The target is ribonuclease HI from Ferrovum.

Target sequence: MTQITFPNNRPIDAYTDGSHNPNTGESDWGVVFVVDGIDVGRAGGKLFGNIDPFRAELHALIGAVRLTPPRSIVTFYTDSLFVVTVYGKRYYDQAPELWNEFLNAVGDKVIRLEWIKGHAENEHNLEADLIARKVAGR

Starting nanobody, numbered sequentially along the chain: QLQLVESGGGLVQAGGSMRLSCAASGSISNDLMGWHRQAPGKQRELVAAIMGGWTFYDDSVKGRFTISRDNTKNTVYLQMNSLKVEDTAVYYCARYDVSQDDFAYWGQGTQVTVSS

Predicted complex (target, then binder):
């Protein structure tokens, strides 16, 4: 993983993806950071344990938000409708420890989650998926 | 085994209204439920979703369609107003599977045809 330099005081768009391969049991996460329409960096990582697709997406949020500066404004774009719904309601029964980890990493940042229709209509989300797969292979 | 059965489809003139129902064979309280549609030659797309008091609408139907639910009847509704010819599709009711992070339980669909 490389260090990412974010322009000061600019809103950040984070396109995240969590991936789970049911054939191998492997799970991974990826993110593409975009500022003012420009790809400013990418990251990802391997996930250990029995991580289903929902939890893989939460790990993608956690990994991505930890890479953003303090007090930044970040919009996360995800194709997980459930993640967006649960965050919007601010009340969870599913994976509360992961949500706590995310919220701790958010700290003093201003966060918004937005749902996107998926890979066919958003090239940055497709890129995040591909990054997650490549990181698993390196 | 949860079953979802859509009803209420049919033929309607443009500008008209129609209400679809999705009856579930078991409790769907607090589930994320959705209406999808598939027009001929197109991919199935999410139209509207509901979970508790939270709702979502695709931009193409905002202000015209309303999703709602009646937990005592285990039923989800889609009220469709100001119908357009491009709303013609098979409409599917679905329930979200949290562990798969996707809609995974589908009804058989009901045809909606909007004529000009």
């Amino acid at each position: 993983m490389t260090q990412i330099t974010f322009p000061n005081n600019r809103p950040i768009d984070a396109y995240t993806d969590g991936s789970h391969n049911p054939n191998t049991g492997e799970s991974d996460w990826g993110v593409v950071f975009v500022v003012d329409g420009i790809d400013v960096g990418r990251a990802g990582g391997k996930l250990f344990g029995n991580i289903d697709p929902f939890r893989a997406e939460l790990h993608a949020l956690i990994g991505a938000v930890r890479l953003t500066p303090p007090r930044s404004i970040v919009t996360f774009y995800t194709d997980s409708l459930f993640v967006v719904t649960v965050y919007g309601k601010r009340y969870y029964d599913q994976a509360p420890e992961l949500w706590n980890e995310f919220l701790n990493a958010v700290g003093d940042k201003v966060i918004r989650l937005e749902w996107i229709k998926g890979h066919a209509e958003n090239e940055h989300n497709l890129e995040a998926d591909l990054i997650a797969r490549k990181v698993a292979g390196r | 085994q949860l079953q979802l059965v859509e009803s209420g489809g049919g033929l309607v003139q443009a500008g008209g209204s129609m209400r679809l129902s999705c009856a579930a064979s078991g409790s769907i309280s607090n589930d994320l439920m959705g209406w999808h549609r598939q027009a001929p030659g197109k991919q199935r797309e999410l139209v509207a979703a509901i979970m508790g008091g939270w709702t979502f609408y695709d931009d193409s139907v905002k202000g015209r369609f309303t999703i709602s639910r009646d937990n005592t009847k285990n039923t989800v509704y889609l009220q469709m107003n100001s119908l357009k010819v491009e709303d013609t599709a098979v409409y599917y009711c679905a329930r979200y599977d949290v562990s798969q992070d996707d809609f995974a339980y589908w009804g058989q669909g009901t045809q909606v045809t909007v004529s000009s």

Every structure and every effect on binding here is computed, not measured, and reflects how a structure prediction model judges the interface.

## Design 1: D101F

We begin in the binder's CDR3, where D101 rests against the target's P53, F54 and S80 and hydrogen bonds to S80. With phenylalanine in its place, predicted binding is much weaker. The model cannot place this variant reliably, so we have no new contacts to trust. Plausibly, a bulky ring is a poor substitute for a small hydrogen bond acceptor. The starting design remains our parent, the best so far.

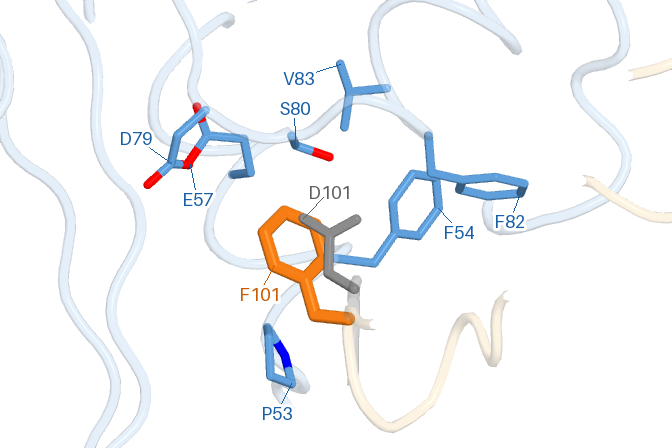
D101F near target P53, F54 and S80, with the old side chain gray, the new one orange and target residues blue. The close-ups each come from a single predicted structure, whose polar contacts are dashed; the description keeps to bonds found in a majority of the models.

## Design 2: M51Y and V98F

Here two binder residues become aromatic. M51, in CDR2, touches the target's F82 and T85, while V98, in CDR3, touches its F54, F82 and Q94. The pair is computed to be unfavorable, and we keep neither. No dependable pose emerges. The rings may crowd the surface around F82, though we cannot say which mutation is responsible.

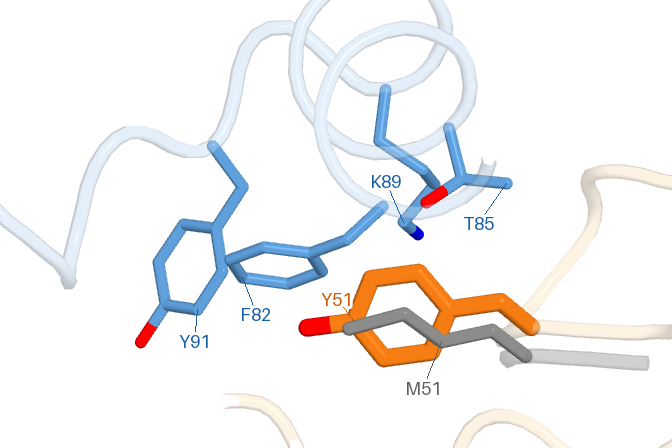
M51Y with target F82, T85, K89 and Y91.

## Design 3: D101L

Now leucine replaces the binder's D101, the hydrogen bond partner of target S80. It is branched like aspartate, but nonpolar. By the model, this design is less likely to bind, and the parent stays. Its placement is uncertain, but leucine, like phenylalanine, cannot make that side-chain bond, which may explain both results.

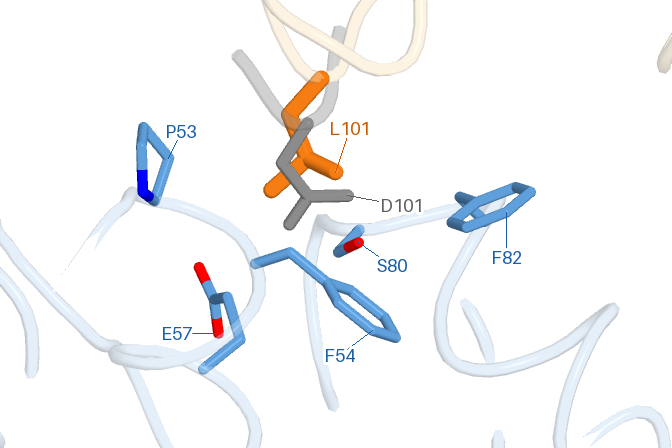
D101L among target P53, F54, E57, S80 and F82.

## Design 4: Y96D and S99Y

Both mutations fall in CDR3. Y96 lies against the target's F82, and S99 only grazes its D52, P53 and F54. Together they are computed to be strongly unfavorable, so both are dropped. Without a reliable structure, we can only suspect that a charge beside F82, extra bulk at binder position 99, or both are to blame.

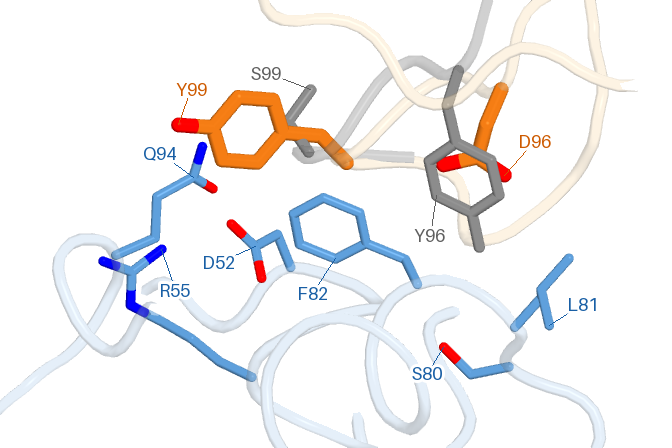
Y96D and S99Y with target D52, L81, F82 and Q94.

## Design 5: D58Q and F103S

In the parent, D58 of CDR2 forms a salt bridge with target K117, and F103 of CDR3 leans on target L81. Swap them for glutamine and serine, and predicted binding is far weaker. The model settles on no clear arrangement. Losing either the charge pair or the hydrophobic contact could be costly, and we keep the original residues.

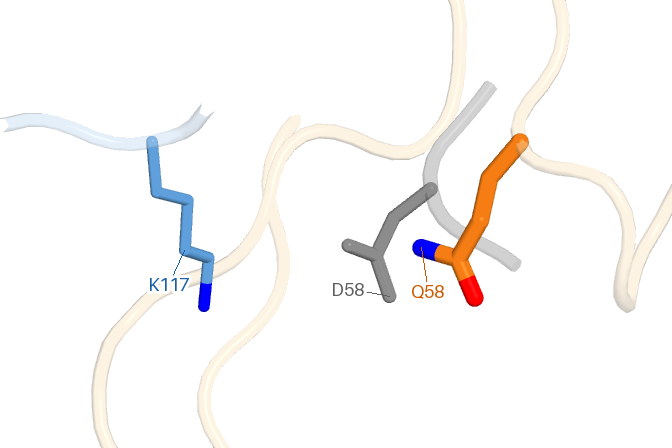
D58Q beside target K117.

## Design 6: L32M and Y96M

Next, methionine goes into two loops. L32, in CDR1, contacts the target's L81 and F82, and Y96, in CDR3, also meets F82. The model finds this design much more likely to bind, and it becomes the parent.

M32 keeps L81 and F82 and also reaches T85 on the same target helix, while M96 stays on F82. Elsewhere in CDR3, S99 now sits against target D52 and makes a backbone-to-backbone hydrogen bond with target F54. Binder Q100 meets target P53, although binder F103 loses L81. Flexible, nonpolar side chains may mold to the helix and let the loop settle, but the credit belongs to the pair.

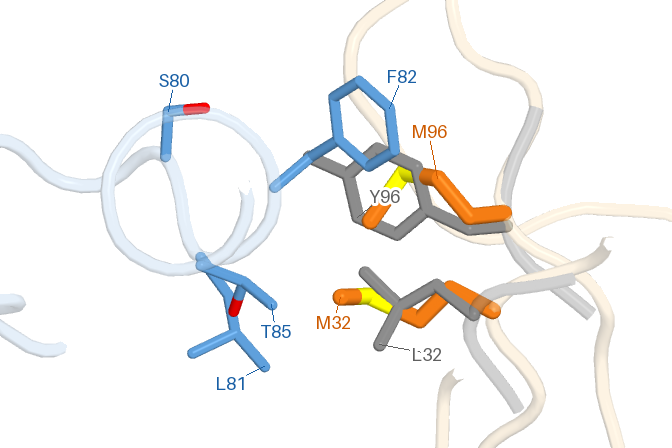
L32M and Y96M with target S80, L81, F82 and T85.

## Design 7: F56M and D101E

In this parent, F56 of CDR2 touches the target's L81 and W115. Binder D101 still bonds to target S80, and lies close to the like-charged target residue E57. Methionine and glutamate at these positions make predicted binding much weaker, and neither is kept. There is no trustworthy pose to inspect. A longer acid might miss S80 or push its charge toward E57, though losing the ring at 56 could also matter.

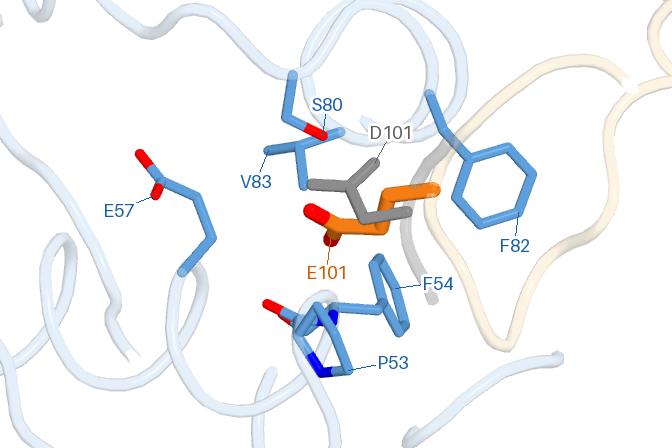
D101E near target P53, F54, E57 and S80.

## Design 8: A49Y

A49, in CDR2, only just reaches the target's L81. What happens with a tyrosine there? The mutation is computed to be favorable, and we carry it forward. Y49 lies against target L81 and T85 and hydrogen bonds to T85, and binder F103 regains its contact with L81. Tyrosine seems to fill spare room, offering a ring to the leucine and a hydroxyl to the threonine.

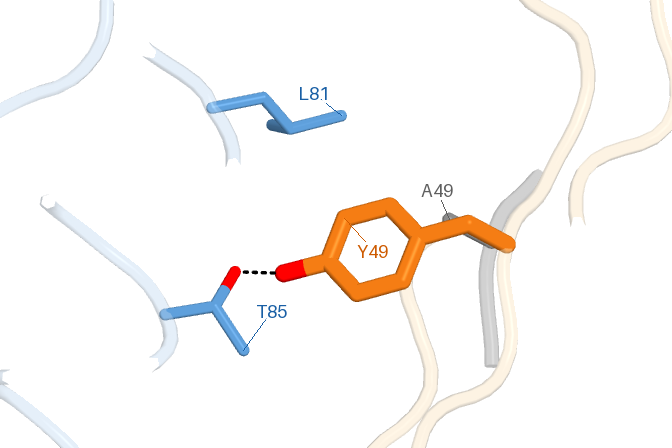
A49Y alongside target L81 and T85.

## Design 9: G52L and F56D

We stay in CDR2, where G52 has no consistent contact with the target and F56 now rests on target W115. With leucine and aspartate, predicted binding is stronger, and both join the parent. L52 reaches the target's Y91, while D56 has no regular partner. The new hydrophobic contact may outweigh the lost one, although the mutations are not tested apart. We can at least say that the model does not require a ring at binder position 56.

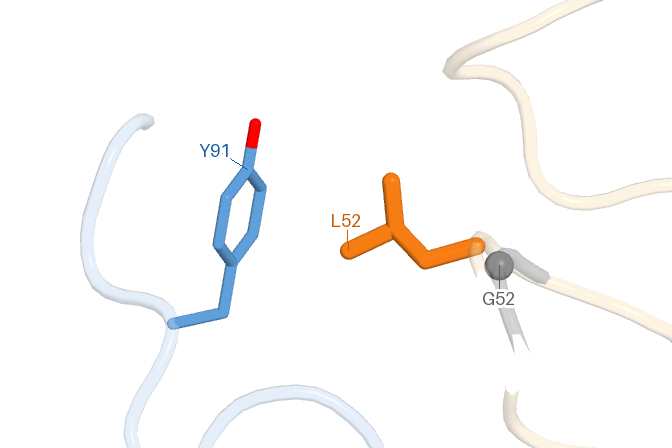
G52L next to target Y91.

## Design 10: V98L

The binder's V98 sits among the target's F54, F82 and Q94, and leucine adds a single carbon. This design is less likely to bind, by the model, so valine stays. L98 touches the same residues, but look at its neighbors. Binder S99 loses target D52 and its backbone bond to F54, and binder Q100 loses target P53. The larger side chain probably nudges that stretch of CDR3 away.

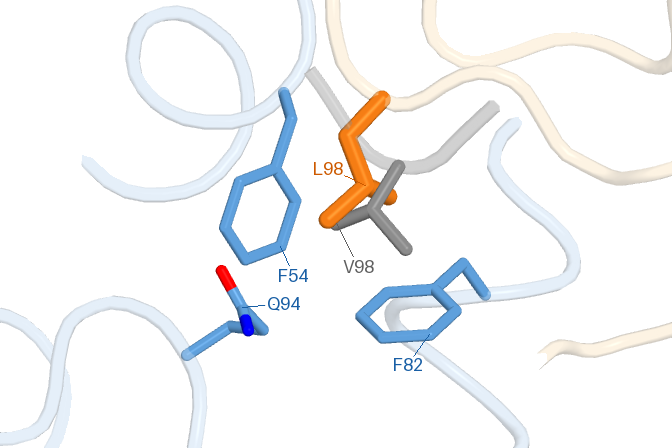
V98L with target F54, F82 and Q94.

## Design 11: L52I and V98I

Isoleucine now replaces both binder L52, which touches target Y91, and binder V98, which touches target F54, F82 and Q94. The combination is computed to be unfavorable and is set aside. I98 keeps valine's partners, but I52 merely brushes Y91, and binder M51 loses a contact with target V86. Branching nearer the backbone may shorten the reach at 52, and added bulk at 98 may also contribute.

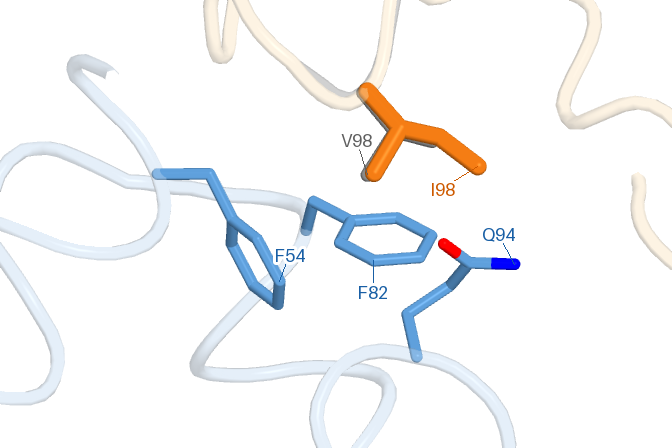
V98I among target F54, F82 and Q94.

## Design 12: F103I

The binder's F103 rests on target L81, and isoleucine keeps the position hydrophobic while removing the ring. Predicted binding comes out far weaker, so the parent stands. The model offers no firm placement for this variant. Since this is a lone mutation, we can infer that hydrophobicity is not enough here, and that phenylalanine's shape may support the contact or the loop itself.

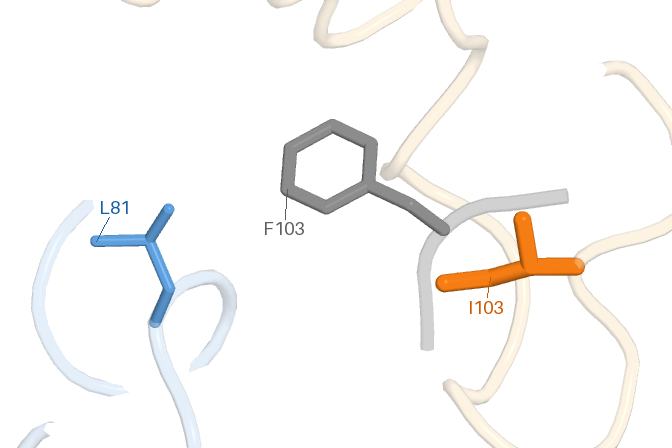
F103I near target L81, with the variant laid onto the parent's pose.

## Design 13: L52K and F103Y

This design puts a charge at binder L52, the partner of target Y91, and adds a hydroxyl to binder F103, the partner of target L81. By the model, it is much less likely to bind, and we keep neither mutation. Its contacts cannot be read with confidence. Both changes add polarity at hydrophobic contacts, which may be the cost, but we cannot separate their effects.

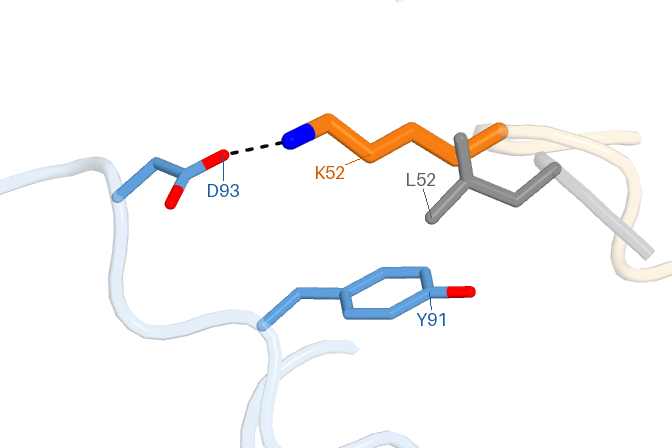
L52K with target Y91 and D93.

## Design 14: Y49M

Methionine takes the place of binder Y49, which lies against target L81 and T85 and hydrogen bonds to the latter. The mutation is computed to be highly unfavorable, and tyrosine stays. The predicted complex is too uncertain to show why. Methionine has neither the rigid ring nor the hydroxyl, and either could be what suits this site.

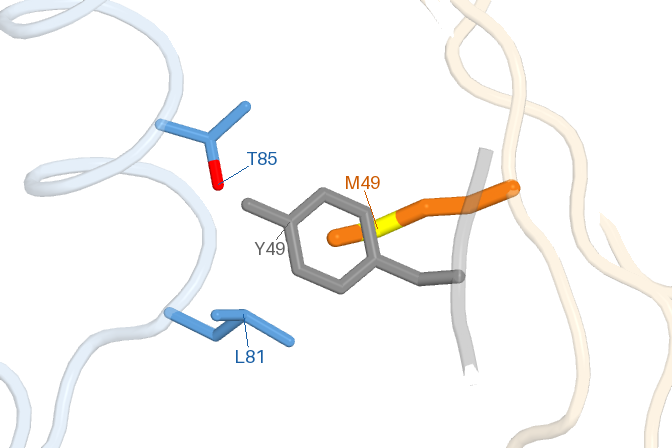
Y49M beside target L81 and T85.

## Design 15: D101L

We revisit leucine at binder position 101, now in the current parent, where aspartate still touches target P53, F54 and S80 and bonds to S80. Predicted binding is much weaker, and the parent is unchanged. This time we can read the contacts. L101 touches those same residues plus target E57, F82 and V83, but the hydrogen bond is gone. Broader packing apparently does not make up for that polar interaction.

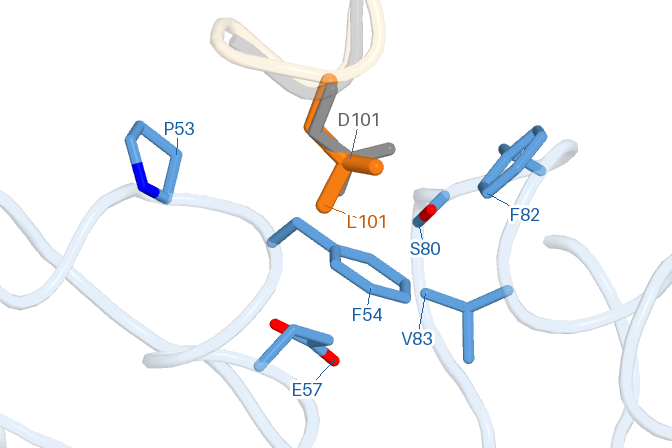
D101L with target P53, F54, E57, S80, F82 and V83.

## Design 16: W54G and D101W

Here one tryptophan leaves and another arrives. The binder's W54, in CDR2, covers target T85, G88 and K89, while its D101 holds target S80 beside P53 and F54. The result is far less likely to bind, according to the model, and is not kept. No reliable pose is found. Glycine gives up a broad contact with the helix, and tryptophan cannot mimic aspartate, so either could account for the loss.

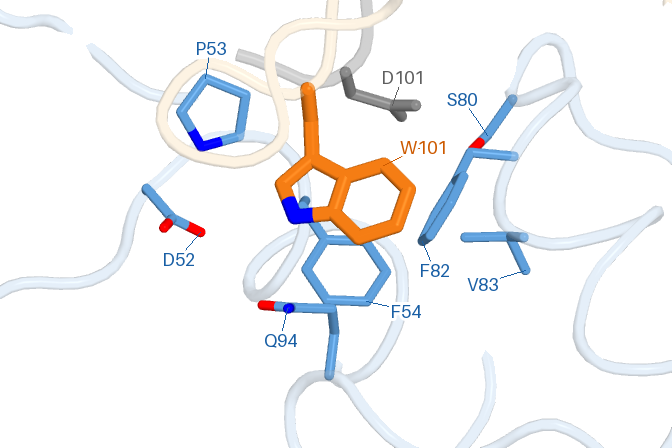
D101W near target P53, F54, S80 and F82, with the variant laid onto the parent's pose.

## What the predictions favor

The best of the series is design 9, which carries L32M, A49Y, G52L, F56D and Y96M. Its predicted binding is much stronger than the starting design's, and the model is confident of its interface.

Its sequence: QLQLVESGGGLVQAGGSMRLSCAASGSISNDMMGWHRQAPGKQRELVAYIMLGWTDYDDSVKGRFTISRDNTKNTVYLQMNSLKVEDTAVYYCARMDVSQDDFAYWGQGTQVTVSS

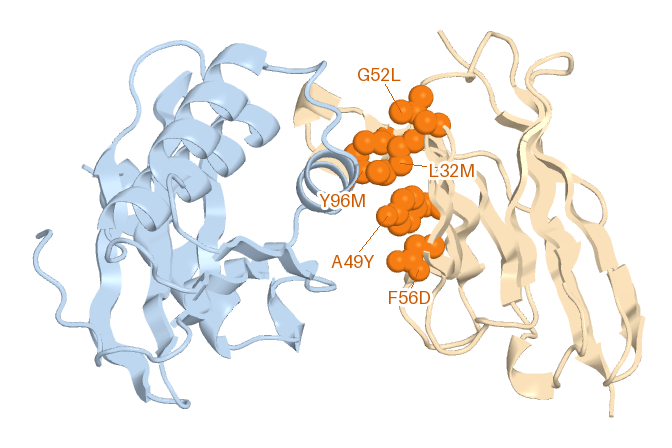
The whole final complex, with the target pale blue, the binder pale orange and side chains that differ from the start as orange spheres.

So what does this target want? The predictions favor a largely hydrophobic cover over its helical stretch from L81 to K89. On the binder, that means methionines at 32 and 96, supported as a pair, a tyrosine at 49 that bonds to target T85, and phenylalanine at 103 against target L81. Binder M51, L52 and W54 extend the cover toward target Y91 and K89. Binder D58 pairs with target K117, and framework L46 rests on target W115, though none of these five is tested alone. Position 56 can do without a ring.

In CDR3, the predictions favor a close fit. Valine at 98 appears to let S99 and Q100 lie along target D52 to F54, and aspartate at 101 supplies the bond to target S80. They argue against enlarging 98, replacing Y49 or F103, or trading the short acid at 101 for a hydrophobic side chain, even one that touches more of the target.